# Recognition of an H-type lectin domain by an antibody Fv

The surface this antibody covers combines β-strands with neighbouring loops. It offers exposed backbone, many serine and threonine hydroxyls, a few acidic groups, and nonpolar patches of proline, valine and tyrosine. It belongs to an H-type lectin domain-containing protein from Actinomycetes.

Target sequence: MALVVLPHDLRVSGTLKAGNIASGLLRIVPTPNTPTSMAVTGLNLAGAGAVRAWATANTLVPGSTVVEVSVSDPTSTGFTVVVYRTNDTVTLVRWIAIRDRE

Starting Fv: VH: QVQLVQSGAEVKKPGSSVKVSCKASGGNFNIYLMIWVRQAPGQGLEWMGRILPISGRTNYAQKFQGRVTITADKSTTTAYMELSSLRSEDTAVYYCARWYSYQGKPLINDWGQGTLVTVSS VL: DIQMTQSPSTLSASVGDRVTITCRASQSISSYLAWYQQKPGKAPKLLIYKASNLGSGVPSRFSGSGSGTEFTLTISSLQPDDFATYYCQQYRNEPLTFGQGTKLEIK

A model of the two together, with the target as the first chain:
């Protein structure tokens, strides 16, 4: 894989698509007071390094009702999102995954 | 197949503390909820509290608030329950259990073998 | 806290009988109710979750029903292995409270 180095700032006025970056939305139907997980699958993240993932609940009740949103086991093909919530309200989770070049 | 193995039986004096361990093997310890339940001789089941190991967040039944501390060590996949200021009525079998859901799959619930704690003078 | 009340406290029955155990919640728990079987000296075993779904490896003679505040566990044809104490547990709200138990005895 060829490396192109830009010694100056880059401004992209449109959108950027990078083979090592993916993002999306999960719709999780939680079981109350029970960690409820859902897999992100079907990724094909470019690169040779570690995969990093982040997830955030799209919620008006963080901390008290949506107690925890976490990710686990990131790989180039997917990862797991876990929601721990005190009720059963559908929880939308935005996520992003990035694989290091090396 | 997750297995929960608890520490052995203990005999304690009133006013002391006990710390029961619960080692999990198999599965992903971080994403399970670990629950502690006790059962006095000849009595029913009583929920004491729980911990979510990935974050360390706990909640305790009001009856035990101030006396119970539940912790988890992710590196050893072990949960702990410590109960202080023991009284004779704390004599019970103490169970750990995991509680966990994958969306679209059956609920997962597994129990440790139980730890008898006897509080006597 | 949500109080869970089981009835009966003790039930005597014979192999082959159909038995029903009832669990009542002090407020609605939707369908977030589990049933457990416990034999002397052993940990509880999950039988039913979400009121009506069979746990893994649980025989089909066990069934659950109900929603809201009233729930039942039914064993359609008792086997010798079924003589035990049965507990319901709600998981709608913490603390995740249990019923007081129903001891199922051989007649």
């Amino acid at each position: 894989m060829a490396l192109v180095v830009l010694p100056h700032d880059l401004r992209v006025s449109g959108t950027l698509k990078a083979g090592n970056i993916a993002s999306g939305l999960l719709r999780i139907v939680p079981t109350p007071n029970t960690p409820t997980s859902m897999a992100v699958t079907g990724l094909n993240l470019a690169g040779a390094g570690a995969v990093r993932a982040w997830a955030t609940a799209n919620t008006l009740v963080p901390g008290s009702t949506v107690v925890e949103v976490s990710v686990s086991d990131p790989t180039s093909t997917g990862f797991t999102v876990v929601v721990y919530r005190t009720n059963d309200t559908v929880t939308l989770v935005r996520w992003i995954a990035i694989r290091d070049r090396e | 197949q997750v297995q929960l193995v608890q520490s052995g039986a203990e005999v304690k004096k009133p006013g002391s503390s006990v710390k029961v361990s619960c080692k999990a093997s198999g599965g992903n310890f971080n994403i399970y909820l670990m629950i502690w339940v006790r059962q006095a001789p000849g009595q029913g089941l009583e929920w004491m509290g729980r911990i979510l190991p990935i974050s360390g967040r706990t909640n305790y039944a009001q009856k035990f608030q101030g006396r119970v501390t539940i912790t988890a060590d992710k590196s050893t996949t072990t949960a702990y329950m410590e109960l202080s200021s023991l009284r004779s009525e704390d004599t019970a079998v103490y169970y750990c259990a995991r509680w966990y859901s994958y969306q679209g799959k059956p609920l997962i619930n597994d129990w440790g073998q139980g730890t008898l704690v006897t509080v006597s003078s | 806290d949500i109080q869970m009340t089981q009835s009966p406290s003790t039930l005597s029955a014979s192999v082959g009988d159909r038995v029903t155990i009832t669990c009542r919640a002090s407020q609605s728990i939707s369908s977030y109710l589990a049933w457990y079987q416990q034999k002397p000296g052993k940990a509880p075993k999950l039988l039913i979750y979400k009121a009506s779904n069979l746990g893994s490896g649980v025989p089909s003679r066990f069934s659950g029903s109900g929603s809201g505040t009233e729930f039942t566990l039914t064993i359609s044809s008792l086997q010798p292995d079924d003589f035990a104490t049965y507990y319901c547990q709600q998981y709608r709200n913490e603390p995740l409270t249990f019923g007081q138990g129903t001891k199922l005895e051989i007649k």

All structures and changes in binding described here are predicted, not measured. H: and L: mark residues of the binder's heavy and light chains, and target residues carry no prefix. Numbering runs sequentially along each chain and follows no antibody scheme. Each variant is compared with the parent sequence, the best design so far, and its swaps are carried forward only if predicted binding improves.

## 1. H:Ile54→Val

H:Ile54, in CDR-H2, rests against Ser70. With valine in its place, the binder is predicted to end up binding about as well as before. The shorter branch lies against Glu68 instead, which suggests that either β-branched side chain can find a seat here.

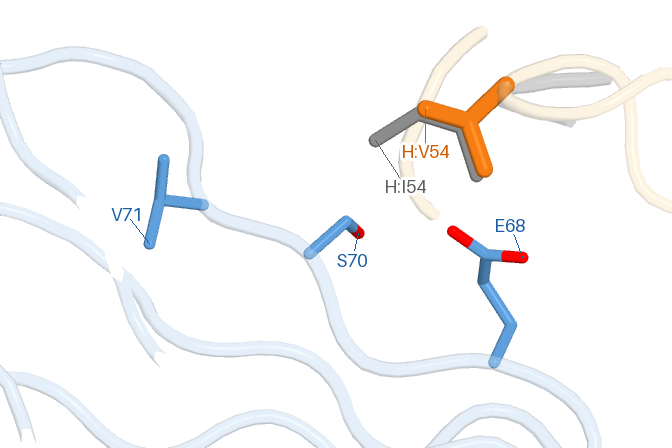
H:Ile54→Val, with the old side chain in gray, the new one in orange, and target residues Glu68, Ser70 and Val71 in blue. In every panel, a dashed line is a polar contact in that particular model; the description keeps to bonds found in a majority of the models.

## 2. H:Ile54→Val + L:Tyr32→His

The same valine is paired with a swap in CDR-L1, where L:Tyr32 covers Pro32 and Asp88 and hydrogen-bonds to the latter. For this pair, the model expects binding to fall. Histidine keeps the tyrosine's contacts, but the valine only grazes Glu68 and the salt bridge from H:Arg57 to Glu68 disappears. Since valine alone is neutral, suspicion falls on histidine or the combination.

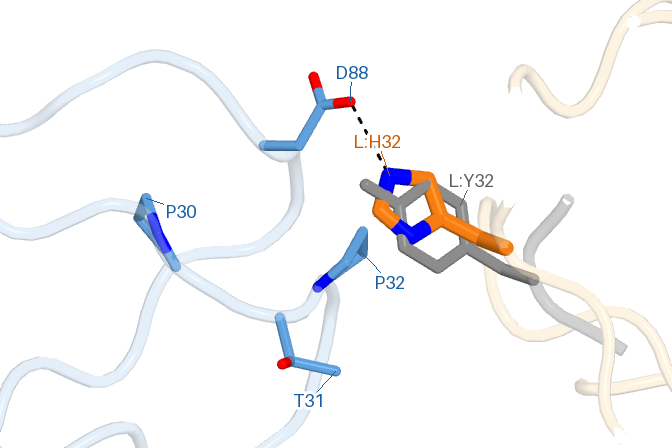
L:Tyr32→His beside Pro30, Thr31, Pro32 and Asp88.

## 3. H:Leu33→Ala

H:Leu33, in CDR-H1, touches Pro35 and Tyr84. The predicted outcome of trimming it to alanine is improved engagement, and the swap enters the parent sequence. Alanine retains only Pro35, while new hydrogen bonds link H:Asn28 to Ser72, H:Ser55 to Glu68 and H:Trp99 to the Asn33 backbone. The benefit may be indirect, arising from how this particular set of neighbours settles.

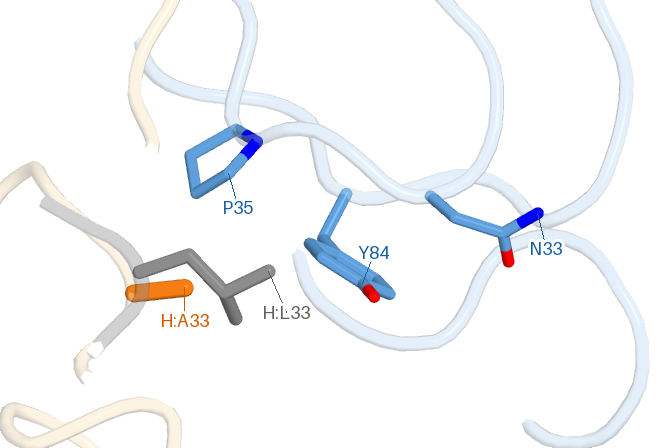
H:Leu33→Ala beside Asn33, Pro35 and Tyr84.

## 4. H:Arg50→Gly + H:Ser55→Asn

In CDR-H2, H:Arg50 lies against Tyr84 and hydrogen-bonds to it, while H:Ser55 bonds to Glu68. Computed binding strength for this variant seems far lower than for the parent sequence. Asparagine still reaches Glu68, but glycine leaves the target altogether. Uncovering Tyr84 and loosening the backbone are plausible costs, although the swaps are not tested separately.

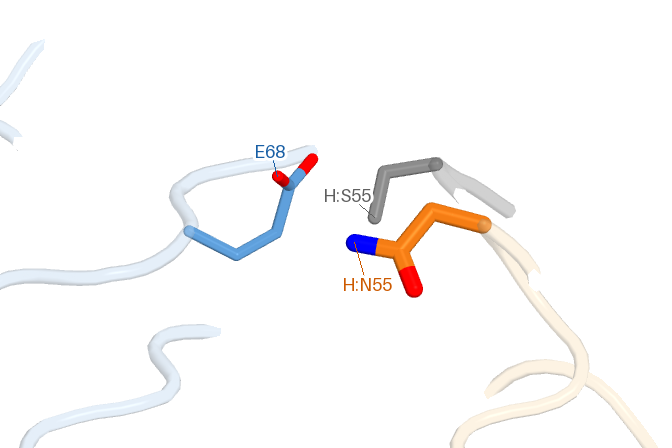
H:Ser55→Asn beside Glu68.

## 5. H:Leu52→Pro + H:Trp99→Tyr + L:Arg92→Tyr

H:Leu52 touches Glu68 and Tyr84, H:Trp99 in CDR-H3 bonds to Asn33 and Thr34, and L:Arg92 in CDR-L3 engages Asn33, Thr86 and Asn87. Relative to the parent sequence, this variant is predicted to bind far worse. The model finds no reliable placement on the target, so contacts cannot explain the loss. Proline may distort CDR-H2, but any of the swaps could contribute.

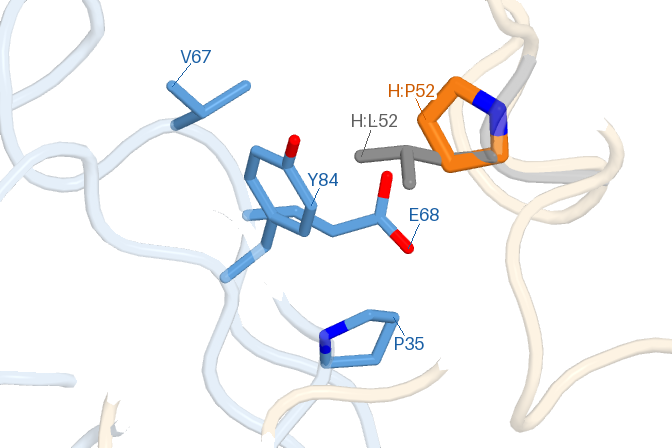
H:Leu52→Pro, laid onto the earlier design's pose, near Pro35, Val67, Glu68 and Tyr84.

## 6. H:Tyr100→Leu

H:Tyr100, in CDR-H3, lies over Pro35 and Ser37 and hydrogen-bonds to the serine. As for the leucine variant, its modelled binding ends up about where it was. Leucine keeps Pro35 and gives up Ser37, while H:Ser101 gains a bond to Thr31. The aromatic ring and its hydroxyl appear dispensable.

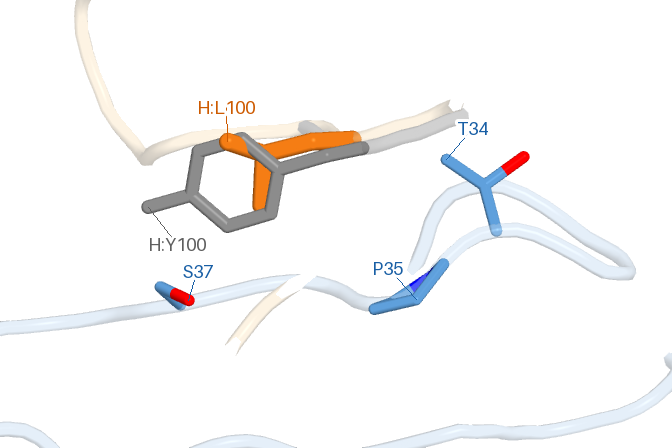
H:Tyr100→Leu beside Thr34, Pro35 and Ser37.

## 7. H:Gln103→Ser

Further along CDR-H3, H:Gln103 touches Val29, bonds to its backbone, and pairs main chain to main chain with Ser37. For serine here, the model expects binding to rise, and the swap is kept. Serine preserves those bonds and nestles against Ile28 and Met38. H:Gly104 now pairs with the Val29 backbone, and H:Ser101 bonds to Thr31. A smaller side chain probably lets the loop lie closer to the target's exposed backbone.

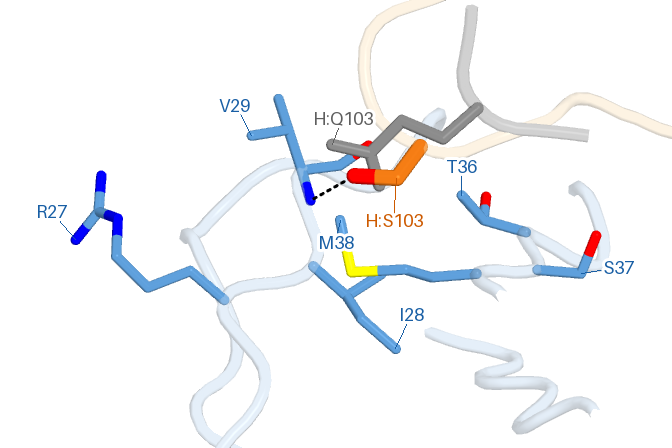
H:Gln103→Ser among Ile28, Val29, Ser37 and Met38.

## 8. H:Met34→Ile + L:Tyr91→Thr

H:Met34, in CDR-H1, has no lasting contact with the target. L:Tyr91, in CDR-L3, touches Thr31 and bonds through its backbone to Asn33. The computed outcome of the pair is an improvement, and both swaps are carried forward.

Threonine keeps the backbone bond and isoleucine stays off the target. Elsewhere, H:Leu107 meets Thr34, L:Tyr32 meets Asn87, and L:Lys50 forms a salt bridge with Asp88. Removing the ring may let the light chain approach, though repacking around the isoleucine could also matter.

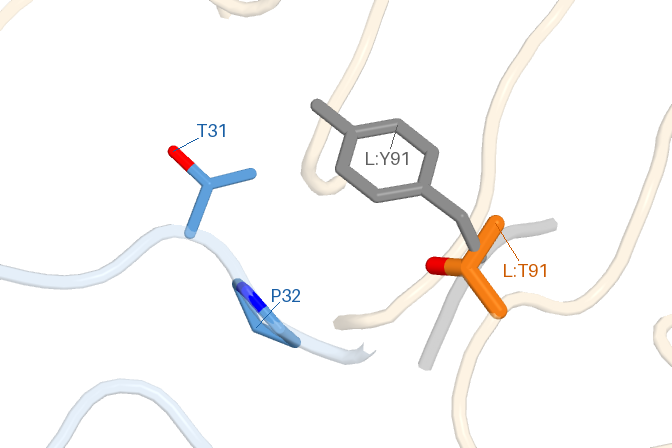
L:Tyr91→Thr beside Thr31 and Pro32.

## 9. H:Tyr102→Val

H:Tyr102, in CDR-H3, only brushes Thr36 and Ser37. Predicted binding strength for the valine variant seems lower than for the parent sequence. Valine brushes the same residues, yet the pairing of H:Gly104 with Val29 and the bridge from L:Lys50 to Asp88 are lost. The tyrosine may support the loop's shape, a role its slight contact would conceal.

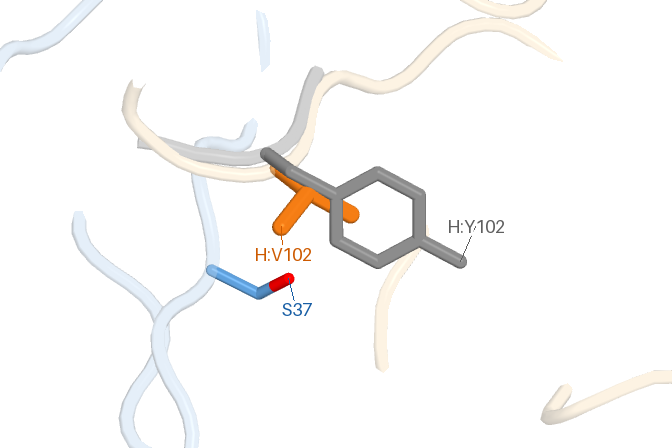
H:Tyr102→Val beside Ser37.

## 10. L:Asn93→Ser

L:Asn93, in CDR-L3, makes glancing contact with Asn33. Relative to the parent sequence, the serine variant probably binds the same, according to the model. Serine is equally peripheral and nothing else changes, so either small polar residue seems to serve.

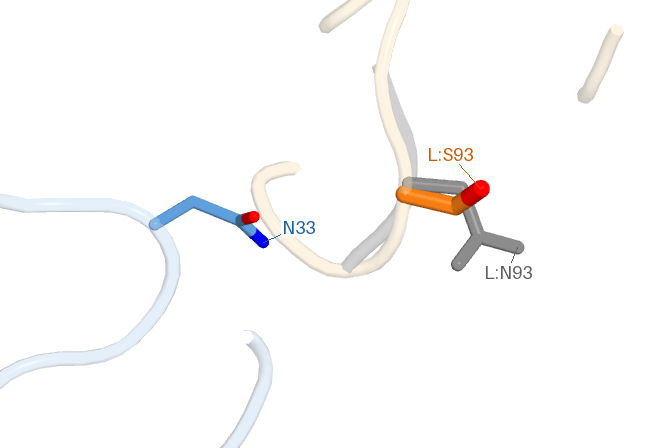
L:Asn93→Ser beside Asn33.

## 11. H:Ile31→Leu + H:Ser101→Thr

H:Ile31, in CDR-H1, sits against Ser37 and Val82. H:Ser101 bonds to Thr31 and Thr36 and pairs with the backbone of Pro35 and Ser37. With both swaps, the binder is expected to end up binding worse. Threonine keeps the backbone pairing but trades the other bonds for packing on Thr34 and Thr36, and leucine touches its surroundings only loosely. Either site may be too closely fitted for even a conservative change of shape.

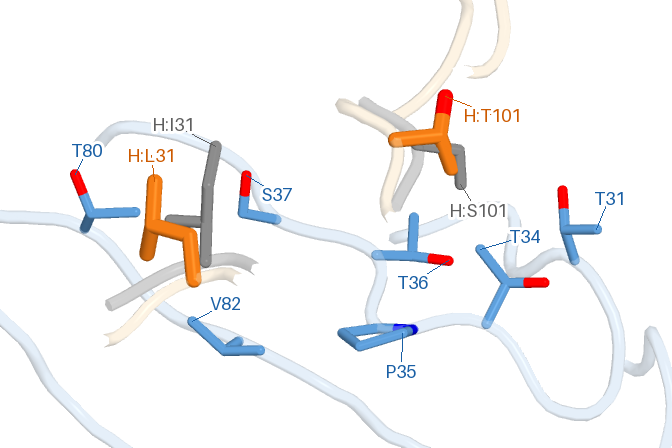
H:Ser101→Thr + H:Ile31→Leu near Thr31, Pro35, Thr36, Ser37 and Val82.

## 12. H:Ala33→Leu + H:Arg57→Asn

H:Ala33 touches Pro35, and H:Arg57 in CDR-H2 forms a salt bridge with Glu68. For this pair, the model expects binding to hold. Leucine regains Tyr84, and asparagine offers Glu68 a neutral hydrogen bond. The swaps may offset each other, or alanine's earlier advantage may depend on the surrounding sequence.

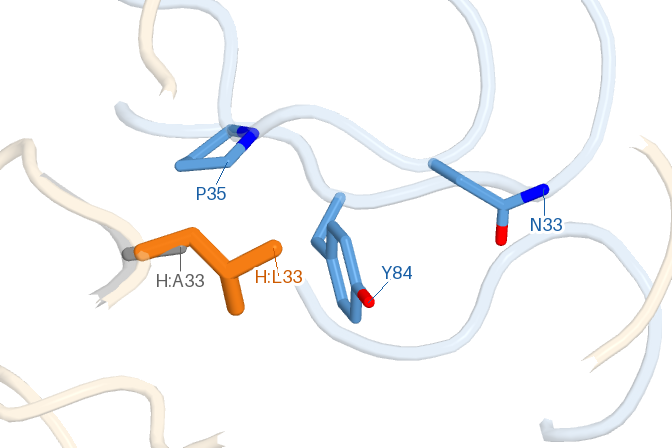
H:Ala33→Leu beside Asn33, Pro35 and Tyr84.

## 13. H:Arg57→Asn + H:Ser103→Pro + H:Gly104→Ala

H:Arg57 pairs with Glu68, while H:Ser103 and H:Gly104 together hold the backbone of Val29 and Ser37. The predicted outcome for engagement of the target is a large loss. Proline merely rests on Ser37, alanine has no stable contact, and asparagine barely reaches Val67 and Glu68. Proline lacks an amide hydrogen and alanine is less flexible than glycine, so broken backbone pairing is a likely cause.

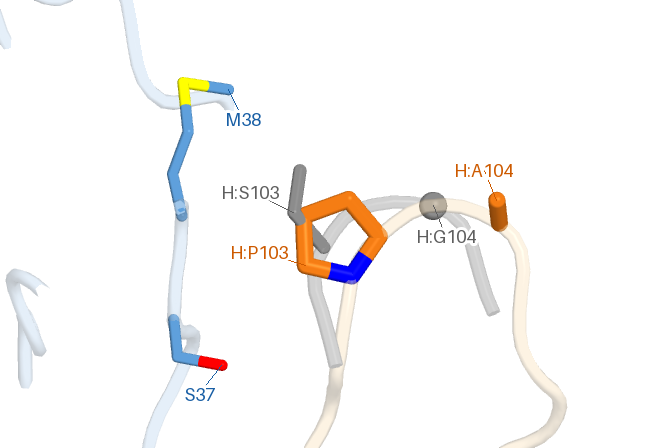
H:Ser103→Pro + H:Gly104→Ala near Ser37 and Met38, with the old binder laid onto the new pose.

## 14. H:Leu52→Ala

H:Leu52 spans Pro35, Glu68 and Tyr84. Modelled binding strength for the alanine variant seems lower than for the parent sequence. Only a faint touch on Glu68 remains. A methyl group is probably too small to fill the space between these residues.

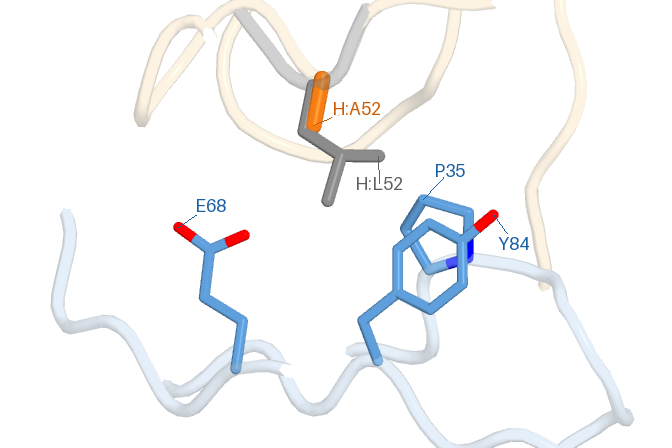
H:Leu52→Ala beside Pro35, Glu68 and Tyr84.

## 15. H:Pro53→Ala + H:Trp99→Arg + H:Ile108→Lys

H:Trp99 lies against Thr34 and hydrogen-bonds to it. Neither H:Pro53 in CDR-H2 nor H:Ile108 in CDR-H3 consistently touches the target. Relative to the parent sequence, this variant is predicted to bind better, and all three swaps are kept.

Arginine preserves the Thr34 contacts and adds a bond to the Asn33 backbone, as suits a flexible hydrogen-bond donor. Alanine and lysine remain off the target, but H:Ile54 now reaches Val82. The gain could come from the arginine, from adjusted loops, or from both.

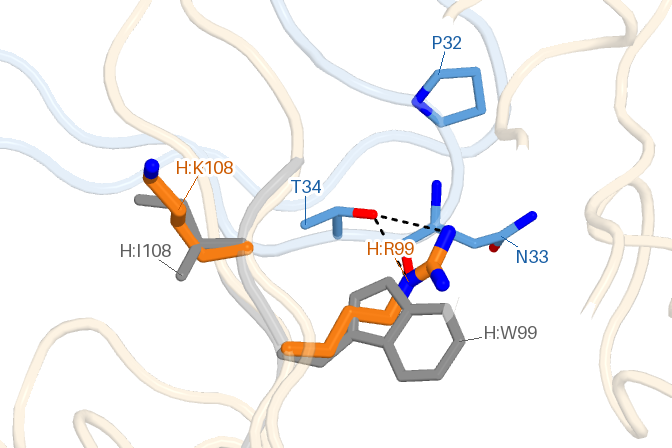
H:Trp99→Arg + H:Ile108→Lys with Pro32, Asn33 and Thr34.

## 16. H:Asn30→Ser + H:Arg99→Trp + H:Tyr102→Val

H:Asn30, in CDR-H1, touches Ser72, H:Arg99 holds Asn33 and Thr34, and H:Tyr102 skims Thr36 and Ser37. As for this combination, the binder ends up with weaker predicted binding. Serine loses Ser72, while tryptophan and valine reproduce the contacts they replace. Valine is already unfavorable alone in variant 9, so this result does not establish that arginine outperforms tryptophan.

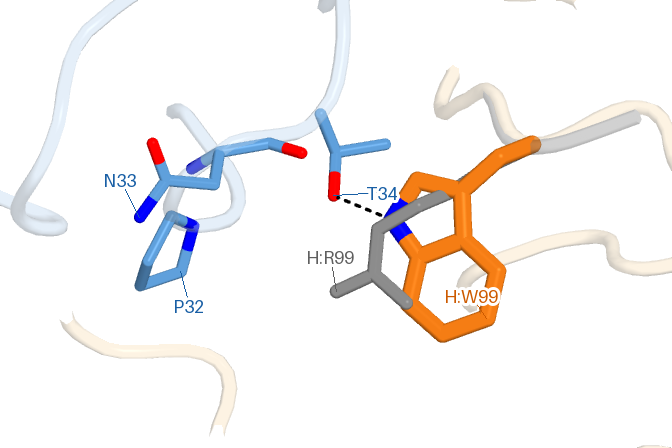
H:Arg99→Trp beside Pro32, Asn33 and Thr34.

## 17. H:Asn28→His + H:Ser103→Pro + H:Gly104→His

H:Asn28, in CDR-H1, grazes Asp73, and H:Ser103 and H:Gly104 supply hydrogen bonds to the backbone at Val29 and Ser37. For these swaps, the model expects binding to fall. H:His28 stays marginal, proline leans on Thr36 and Met38, and H:His104 leans on Val29. The hydrogen bonds vanish, as in variant 13, and packing apparently does not make up for them.

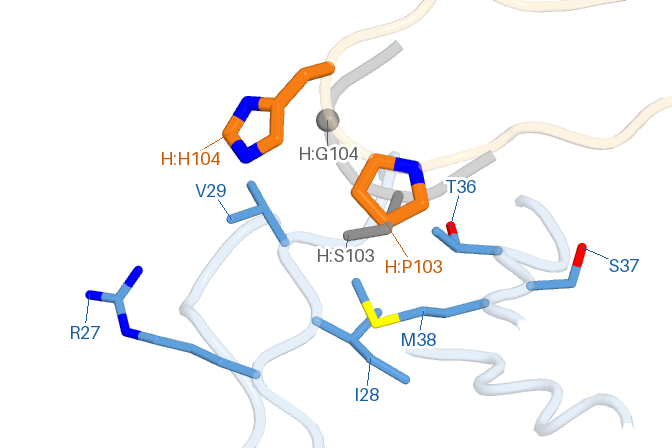
H:Ser103→Pro + H:Gly104→His near Val29, Thr36, Ser37 and Met38.

## 18. H:Ser101→Tyr + L:Tyr32→Ala

H:Ser101 bonds to Thr31 and Thr36 alongside its backbone pairing. L:Tyr32 covers Pro32, Asn87 and Asp88 and bonds to the aspartate. The computed outcome of the pair is a large loss of engagement. The new tyrosine keeps the pairing and lies against Pro30, Thr31 and Thr36 without the serine's bonds, while alanine retains only Pro32. Both swaps remove polar contacts, and either could dominate.

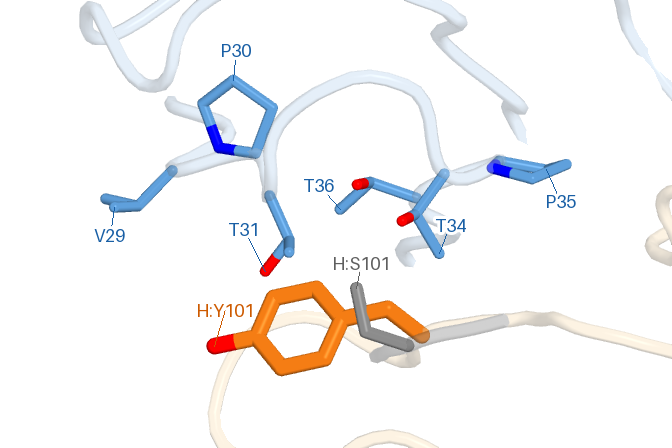
H:Ser101→Tyr among Pro30, Thr31, Pro35 and Thr36.

## The resulting design and what the target favors

The best design is variant 15, which is predicted to bind far better than the starting Fv and has a confidently modelled interface. It carries H:Leu33→Ala + H:Met34→Ile + H:Pro53→Ala + H:Trp99→Arg + H:Gln103→Ser + H:Ile108→Lys + L:Tyr91→Thr.

Final Fv: VH: QVQLVQSGAEVKKPGSSVKVSCKASGGNFNIYAIIWVRQAPGQGLEWMGRILAISGRTNYAQKFQGRVTITADKSTTTAYMELSSLRSEDTAVYYCARRYSYSGKPLKNDWGQGTLVTVSS VL: DIQMTQSPSTLSASVGDRVTITCRASQSISSYLAWYQQKPGKAPKLLIYKASNLGSGVPSRFSGSGSGTEFTLTISSLQPDDFATYYCQQTRNEPLTFGQGTKLEIK

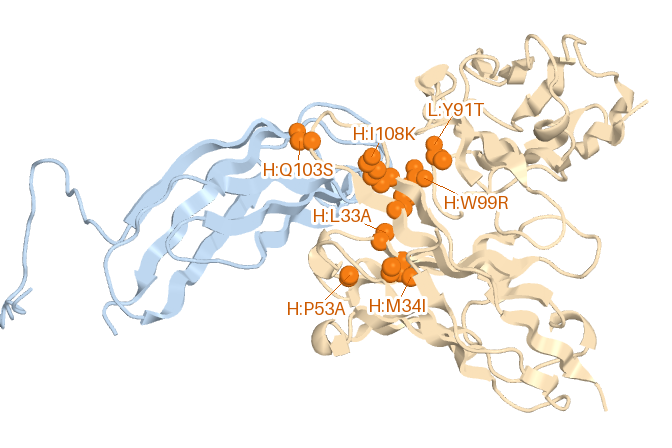
The whole final complex, with the target in pale blue, the binder in pale orange, and side chains that differ from the start as orange spheres.

The predictions chiefly favor a CDR-H3 that pairs with the target's backbone at Val29, Pro35 and Ser37. Small residues suit this task: H:Ser101, H:Ser103 and H:Gly104. Between them, tyrosine is preferred to valine at H:102, and either arginine or tryptophan at H:99 can bond to Asn33 and Thr34.

Around this core, the favored design covers Tyr84 with the long side chains of H:Arg50 and H:Leu52, and Val82 with the branched H:Ile31 and H:Ile54. It meets Glu68 with hydrogen-bond donors at H:55 and H:57, and Asp88 with L:Tyr32 and the charge of L:Lys50. Smaller residues at H:33 and L:91 accompany gains, though the first may depend on context and the second is never tested alone. The single swaps tried at H:54, H:100 and L:93 are tolerated.

The predictions argue against shortening H:Leu52. On the evidence of combined swaps, they also discourage proline at H:103, added bulk at H:101 or H:104, and removal of the side chains of H:Arg50 or L:Tyr32.